The surface this nanobody covers is mostly helical, with hydrophobic side chains lying among polar ones and stretches of loop alongside. It belongs to an ArnR1-like winged helix-turn-helix domain-containing protein from Sulfolobales, and the sequence used here may be just one domain of that protein. Every structure and every effect on binding described below is a model's prediction, and none has been measured.

Target sequence: MVKCSIEILNAILVAVYDATNGSLSAHVPLEAILRRFPGHLRGDVRRCVKELIKRGLLTLHPTRGSTTYQLTQRGLECATRLIKGEISSIEECY

Starting nanobody: QVQLQESGGGLVQAGGSLRLSCTTSGLTVGIFAISWFRQAPGEEREFVGAIKLGVDITDYADSVKGRFTISRDNAKNTFYLQMNSLKTEDTAVYYCAAGSTYRIGRASYYDYWGQGTQVTVSS

Predicted complex (target, then binder):
């Protein structure tokens, strides 16, 4: 059973927010997310991005030749509250 | 272990400039804010400014807005405080601090602190 720390989940959500510039219509490839992290964390990031999809904070946007990632409405609201310091963790988004 | 070390302090005349460095090691993925504080003798630590990591949004105390700028060099694991148009009231020990949330502005939000570097602004 693979467990993702809350810290890495928070960081991935913020990374997607930054990569999409907070846009609900933008979608980015996994590499755009991964390059925001040091190399030794990228395996964890690759695994743990799936947990954010399961939690409804991200969604997949398939394109020709690659899978891309996108904020959901809940994901945008959650990332915004986190970045503003209104909450300290994505656990508070439910 | 998260460690922070400030450098670059010194004596400067009013109107002058200094750049402080905060060299970091051991920053974890759970660190979301790097901030500068300052403390004059007999006073509490005062917020100077912060950078919110991952998004690189900066915010500053009103007393330094427009004069001070925070930046970073990821290759060197270093954050900078560029201080321009220095005034005698900017004289203080300057600290960098790291926090595990995006809350900024109060010393109690920060878990890790450097040892400080003295800045003295003479008239």

Residues are numbered sequentially along each chain, with no antibody numbering scheme. In the starting design, the nanobody's CDR1 loop sets Val29 against the target's Glu7, Phe37 and Leu41, and Phe32 against the helical residues Asn10 and Ala11. From CDR2, Lys52 forms a hydrogen bond to the backbone of the target's Ile83, while Val55 rests on Tyr17 and Ile83. From CDR3, Thr101 meets the target's Ser88, and Tyr102 lies across Val14, Leu82 and Ile83. Its neighbour Arg103 leans on the target's Gly85 and hydrogen-bonds to that residue's backbone.

Each variant makes one replacement in the nanobody and is compared with the best design so far, which at first is the starting design.

K52V, in CDR2, makes the nanobody far less likely to bind, by the model. Lys52 reaches the backbone of the target's Ile83, whereas the valine variant cannot be placed on the target with confidence. A lysine carries a charged hydrogen-bond donor at the end of a long, flexible chain. Valine is short and has no side-chain donor, so the loss of that backbone bond is a plausible cause. Lysine stays.

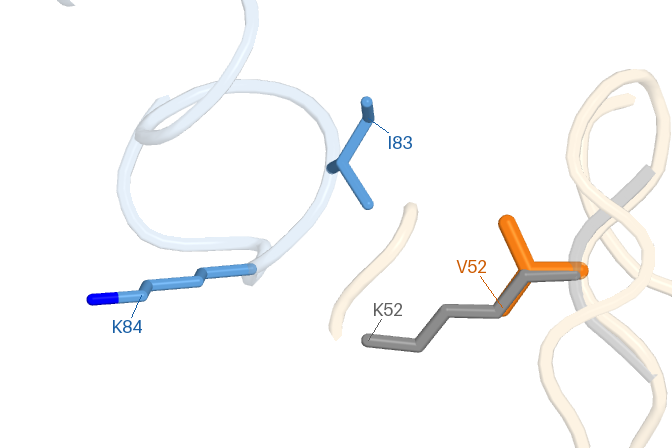
K52V overlaid on the earlier design's pose near Ile83 and Lys84, with the old side chain in gray, the new one in orange and target residues in blue. These views use one predicted model apiece and draw its polar contacts as dashes; the text counts only contacts that most of the models share.

With F32H, in CDR1, the model again finds binding far less likely. Phe32 covers the target's Asn10 and Ala11, and with histidine there no reliable arrangement of the complex emerges. Both side chains are flat rings, but histidine's is smaller and contains nitrogens that need water or hydrogen-bond partners. That polarity may be a poor match for a spot beside an alanine methyl group. The replacement is dropped.

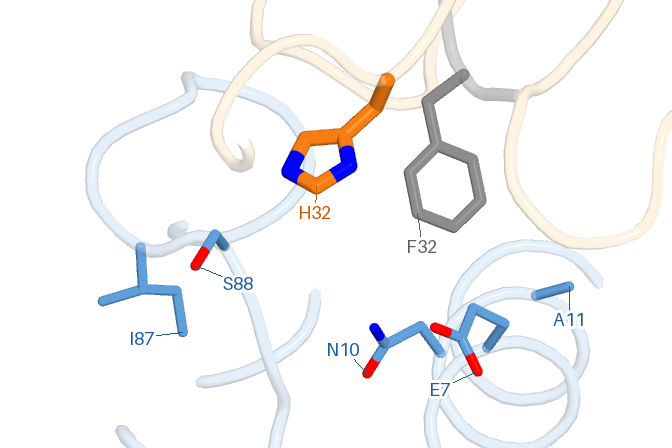
F32H with the target's Glu7, Asn10, Ala11, Ile87 and Ser88.

S108E, in CDR3, gives a variant that the model rates more likely to bind. Neither the serine nor the glutamate keeps up a contact with the target, so the contacts do not explain the gain. An indirect effect on the loop's shape or charge is possible, but that is conjecture. This variant becomes the best design so far, and Glu108 is carried forward.

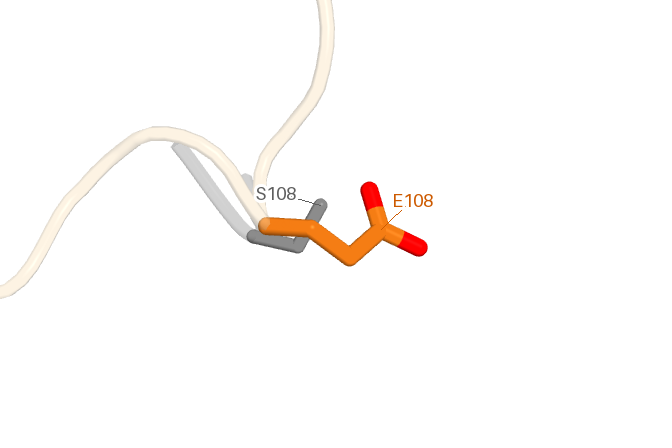
S108E, with no target residue near enough to be drawn.

Binding becomes less likely, by the model, with G30A in CDR1. Gly30 only grazes the target's Glu7, and the methyl group of alanine makes a fuller contact with it. At the same time, however, the nanobody's Val29 loses its contact with the target's Leu41. Glycine permits backbone shapes that other residues resist, so alanine may shift the loop enough to exchange a useful hydrophobic contact for a poorer one. It pays to check a replacement's neighbours as well as the position itself. Gly30 is kept.

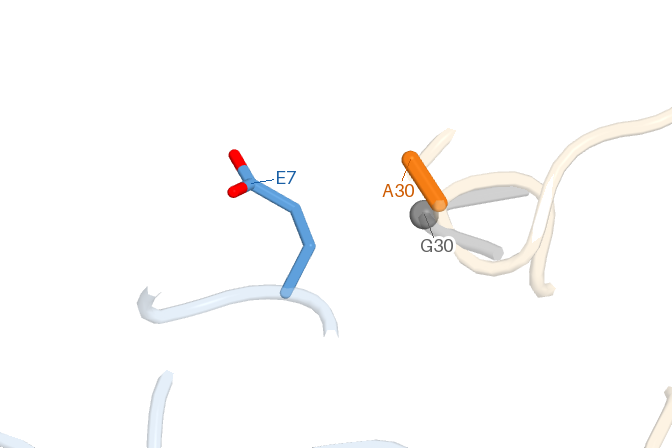
G30A beside the target's Glu7.

Y102I, in CDR3, leaves the design far less likely to bind in the model's judgement. The ring of Tyr102 spans a hydrophobic patch formed by the target's Val14, Leu82 and Ile83, but the isoleucine variant finds no dependable position on the target. Isoleucine is hydrophobic too, which suggests that this property alone is not enough. Its shorter, branched side chain probably cannot cover the patch as a broad ring does. Tyrosine remains.

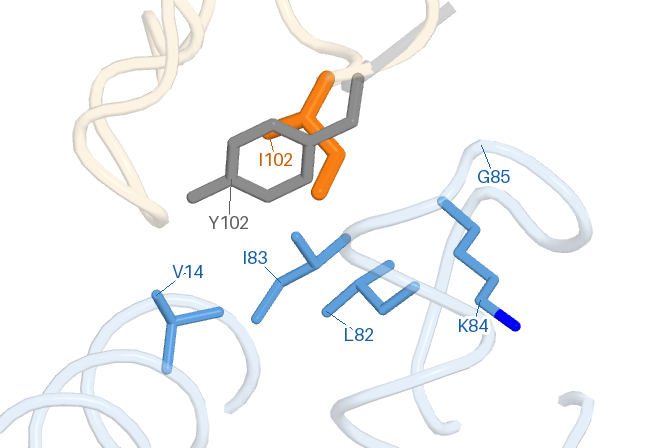
Y102I superimposed on the earlier design's pose, with the target's Val14, Leu82, Ile83, Lys84 and Gly85.

At the same position, Y102N is also far less likely to bind, by the model. The tyrosine's contacts with Val14, Leu82 and Ile83 give way to a complex too uncertain to interpret. Asparagine is polar, as the tyrosine hydroxyl is, but it offers little nonpolar surface to those target side chains. Read together with the isoleucine result, this points to the size and shape of the ring as what matters. The best design so far is unchanged.

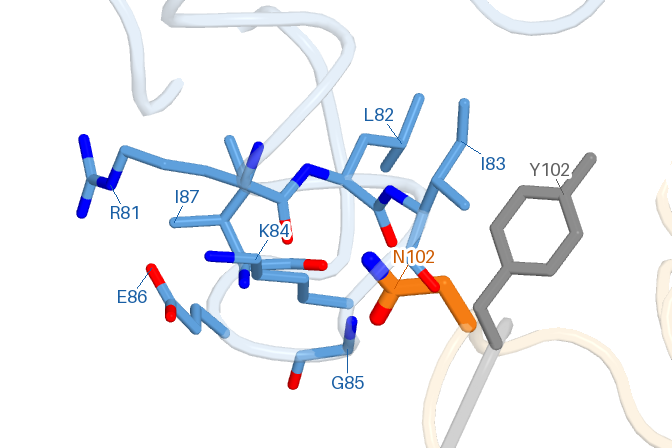
Y102N laid onto the earlier design's pose, beside the target's stretch from Arg81 to Ile87.

The model considers V29Y, in CDR1, far less likely to bind. In the best design so far, Val29 nestles among the target's Glu7, Ile8, Phe37 and Leu41. Tyrosine keeps Glu7, Ile8 and Leu41, adds Ala11 and forms a hydrogen bond to the target's Ser5, but it no longer meets Phe37. The site seems to suit a compact hydrophobic side chain, and a large ring may sit there only by disturbing the fit. The new hydrogen bond evidently does not make up the difference, and Val29 is retained.

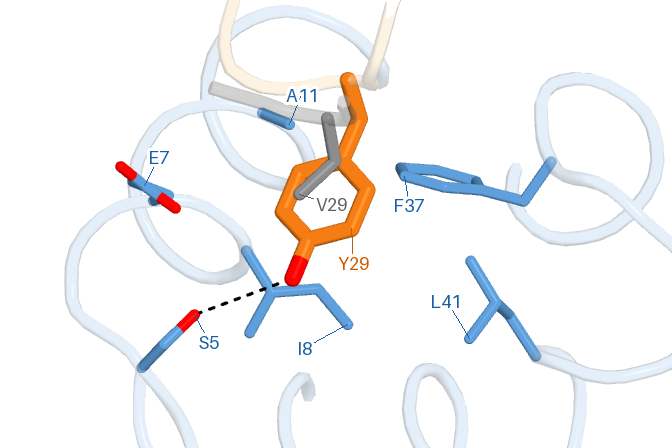
V29Y among the target's Ser5, Glu7, Ile8, Ala11, Phe37 and Leu41.

K52G, back in CDR2, sharply lowers the modelled likelihood of binding. Removing the side chain removes the donor that bonds to the backbone of the target's Ile83, and the nanobody's placement becomes uncertain. Glycine has no side chain to crowd the target, so its result suggests that the lysine contributes something of its own, which valine could not supply either. This variant is set aside.

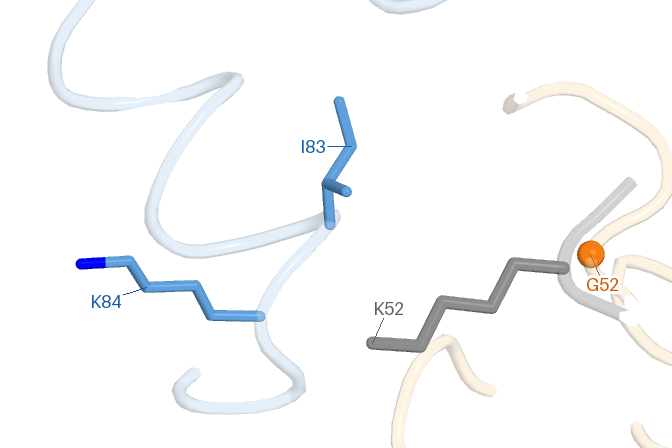
K52G overlaid on the earlier design's pose, next to the target's Ile83 and Lys84.

V29E yields a nanobody that is far less likely to bind, according to the model. Where valine touches the target's Glu7, Ile8, Phe37 and Leu41, the glutamate variant has no trustworthy bound structure to inspect. The chemistry offers a likely reason: a carboxylate would have to shed water to sit among hydrophobic side chains, and it would lie close to the like charge of Glu7. Valine stays in place.

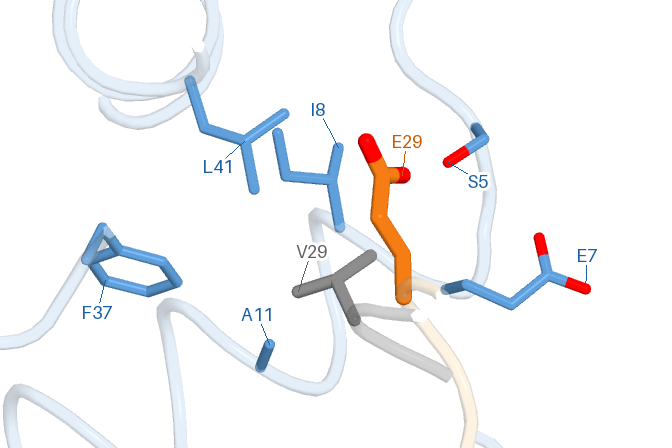
V29E set onto the earlier design's pose, with the target's Ser5, Glu7, Ile8, Ala11, Phe37 and Leu41.

F32M, in CDR1, makes binding more likely, by the model. Phenylalanine lies against the target's Asn10 and Ala11, while methionine keeps only Asn10. Elsewhere, the nanobody's Arg103 gains a hydrogen bond to the target's Ser88. Methionine is largely nonpolar, like phenylalanine, but slimmer and more flexible, and it may let the nanobody settle so that CDR3 meets the target's loop better. The benefit would then arise partly away from the replaced residue. The variant, carrying both Met32 and Glu108, becomes the best design so far.

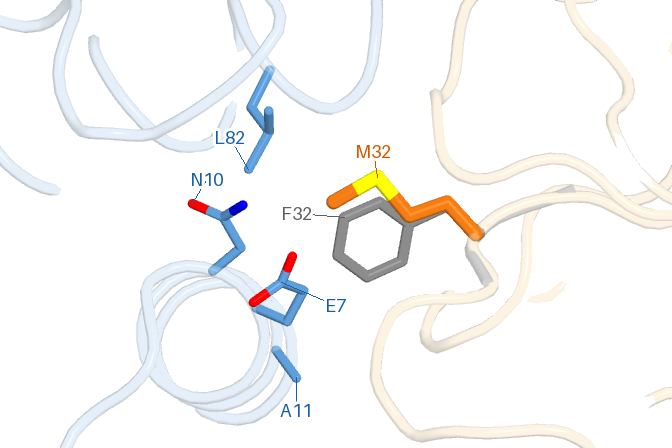
F32M with the target's Glu7, Asn10, Ala11 and Leu82.

Y102N, now tried on this new background, is once more far less likely to bind in the model. Tyr102 still lies across the target's Val14, Leu82 and Ile83 in the best design so far, and asparagine again leaves the complex without a well-defined arrangement. The gain from Met32 does not appear to lessen the need for the ring, so tyrosine is kept.

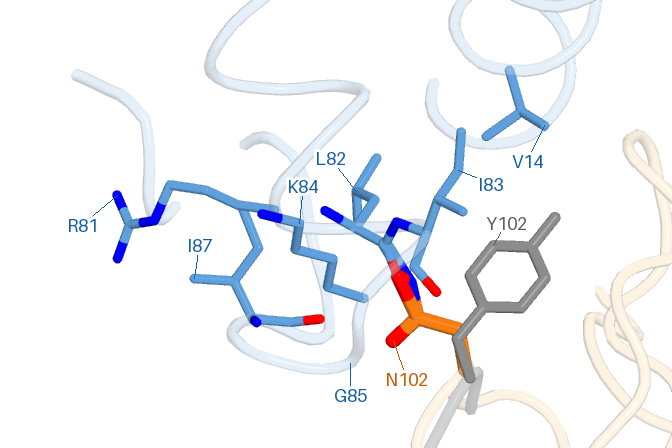
Y102N near the target's Val14, Arg81, Leu82, Ile83, Lys84, Gly85 and Ile87.

For Y102S, the predicted chance of binding also falls steeply. The tyrosine's hold on Val14, Leu82 and Ile83 is replaced by no convincing bound position at all. Serine retains a hydroxyl group, but holds it close to the backbone and has almost nothing with which to cover the target's patch. Isoleucine, asparagine and serine differ in polarity, yet all lack a large flat face, which is probably their shared shortcoming. Serine is not adopted.

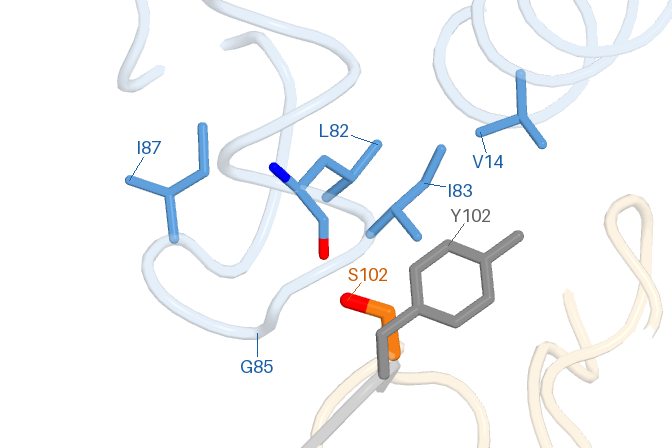
Y102S superimposed on the earlier design's pose, with the target's Val14, Leu82, Ile83, Gly85 and Ile87.

By the model, K52W makes the design far less likely to bind. In place of the lysine's hydrogen bond to the backbone of the target's Ile83, there is only an uncertain placement of the nanobody. Tryptophan does have a donor, but it is uncharged and fixed in a bulky, rigid ring system. With no side chain, a small one and a large one all faring badly, the likeliest reading is that this position needs lysine's combination of reach, flexibility and a charged tip. Lys52 remains.

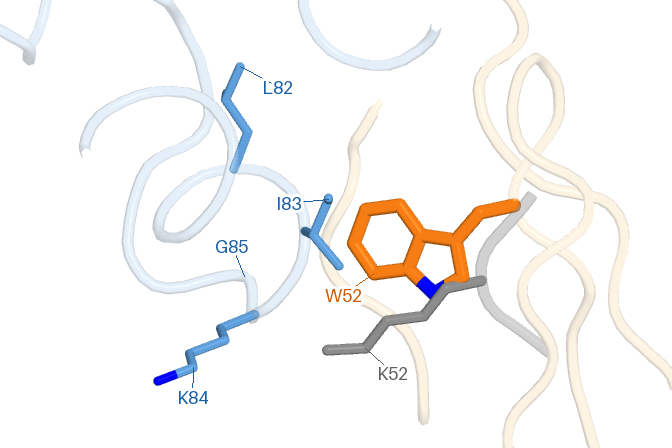
K52W beside the target's Leu82, Ile83, Lys84 and Gly85.

S100D, in CDR3, is less likely to bind, the model predicts. Neither serine nor aspartate makes a lasting contact with the target, so the contacts leave this loss unexplained. The position is close in sequence to the nanobody's Tyr102 and Arg103, and an effect on how the loop presents them is conceivable. Comparison with S108E shows that adding negative charge to CDR3 is no general recipe. Ser100 is retained.

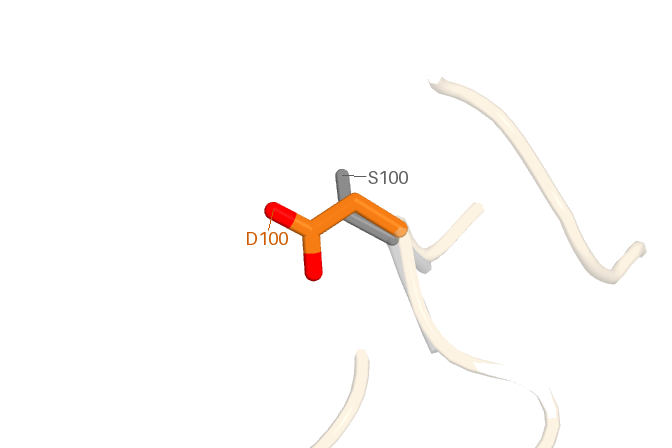
S100D, with no target residue close enough to appear.

With V29N, the model judges the nanobody far less likely to bind. Val29 sits firmly against the target's Glu7, Phe37 and Leu41, whereas asparagine merely brushes Glu7, Ile8, Ala11 and Leu41 and misses Phe37. The two side chains are similar in size, so the polar amide is the probable problem. Along with the tyrosine and glutamate results, this suggests a site that prefers a side chain both compact and nonpolar. The replacement is discarded.

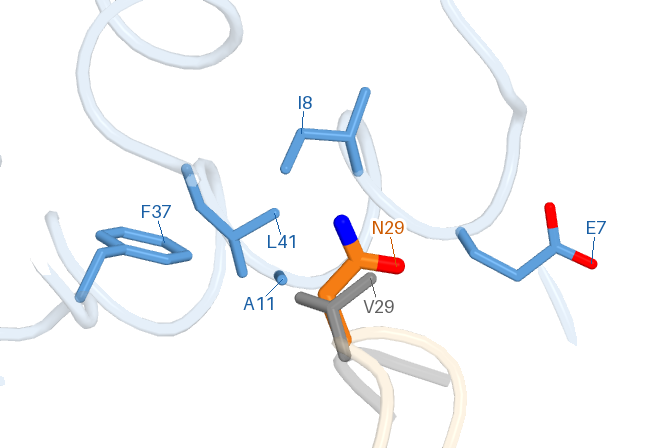
V29N among the target's Glu7, Ile8, Ala11, Phe37 and Leu41.

M32Y, in CDR1, makes binding far less likely by the model's estimate. Like methionine, tyrosine rests against the target's Asn10, and it adds a hydrogen bond to that residue, so the contacts alone do not account for the drop. A ring cannot be the whole problem, because phenylalanine gives a workable interface here. Tyrosine and histidine both combine a rigid ring with a polar group, which may be hard to accommodate at this spot. Methionine stays.

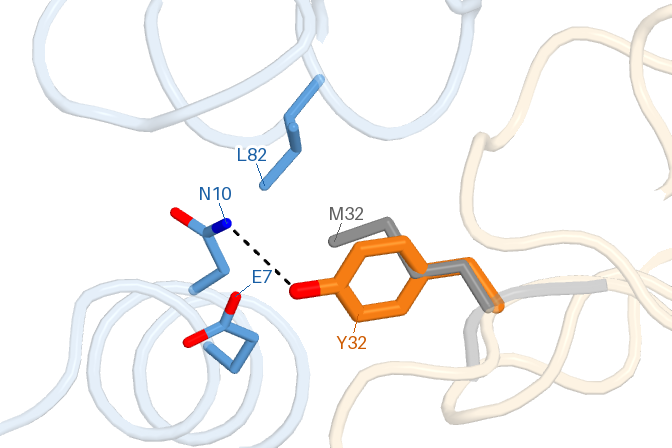
M32Y with the target's Glu7, Asn10 and Leu82.

The best design overall is F32M/S108E. By the model it is far more likely to bind than the starting nanobody, and its interface is predicted with confidence.

Final nanobody: QVQLQESGGGLVQAGGSLRLSCTTSGLTVGIMAISWFRQAPGEEREFVGAIKLGVDITDYADSVKGRFTISRDNAKNTFYLQMNSLKTEDTAVYYCAAGSTYRIGRAEYYDYWGQGTQVTVSS

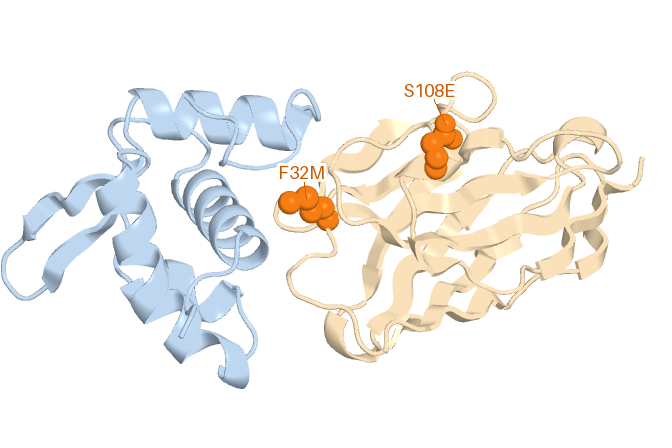
The whole final complex, with the target in pale blue, the nanobody in pale orange and the side chains that differ from the start as orange spheres.

Against this target, the predictions favor a binder that covers the hydrophobic patches closely and donates hydrogen bonds to the neighbouring backbone. In the nanobody, that means a compact nonpolar Val29 against the target's Glu7, Phe37 and Leu41, with glycine beside it at position 30. It also means the broad ring of Tyr102 over the target's Val14, Leu82 and Ile83, and the long, charged Lys52 reaching the backbone of Ile83. At position 32, flexible, nonpolar methionine is the best of the residues tried against the target's Asn10. The nanobody's Val55, on Tyr17 and Ile83, and its Arg103, bonded to Gly85 and Ser88, complete the modelled interface, though neither is tested by replacement. Away from direct contact, glutamate is favored at position 108 and serine over aspartate at position 100, for reasons the contacts do not reveal.

The predictions disfavor bulky, polar or charged side chains at position 29, polar rings at position 32, smaller non-aromatic residues at position 102, and every substitute tried for Lys52. They also favor preserving a close fit over adding a hydrogen bond, since tyrosine gains one at either position 29 or position 32 and still leaves the design far less likely to bind in the model.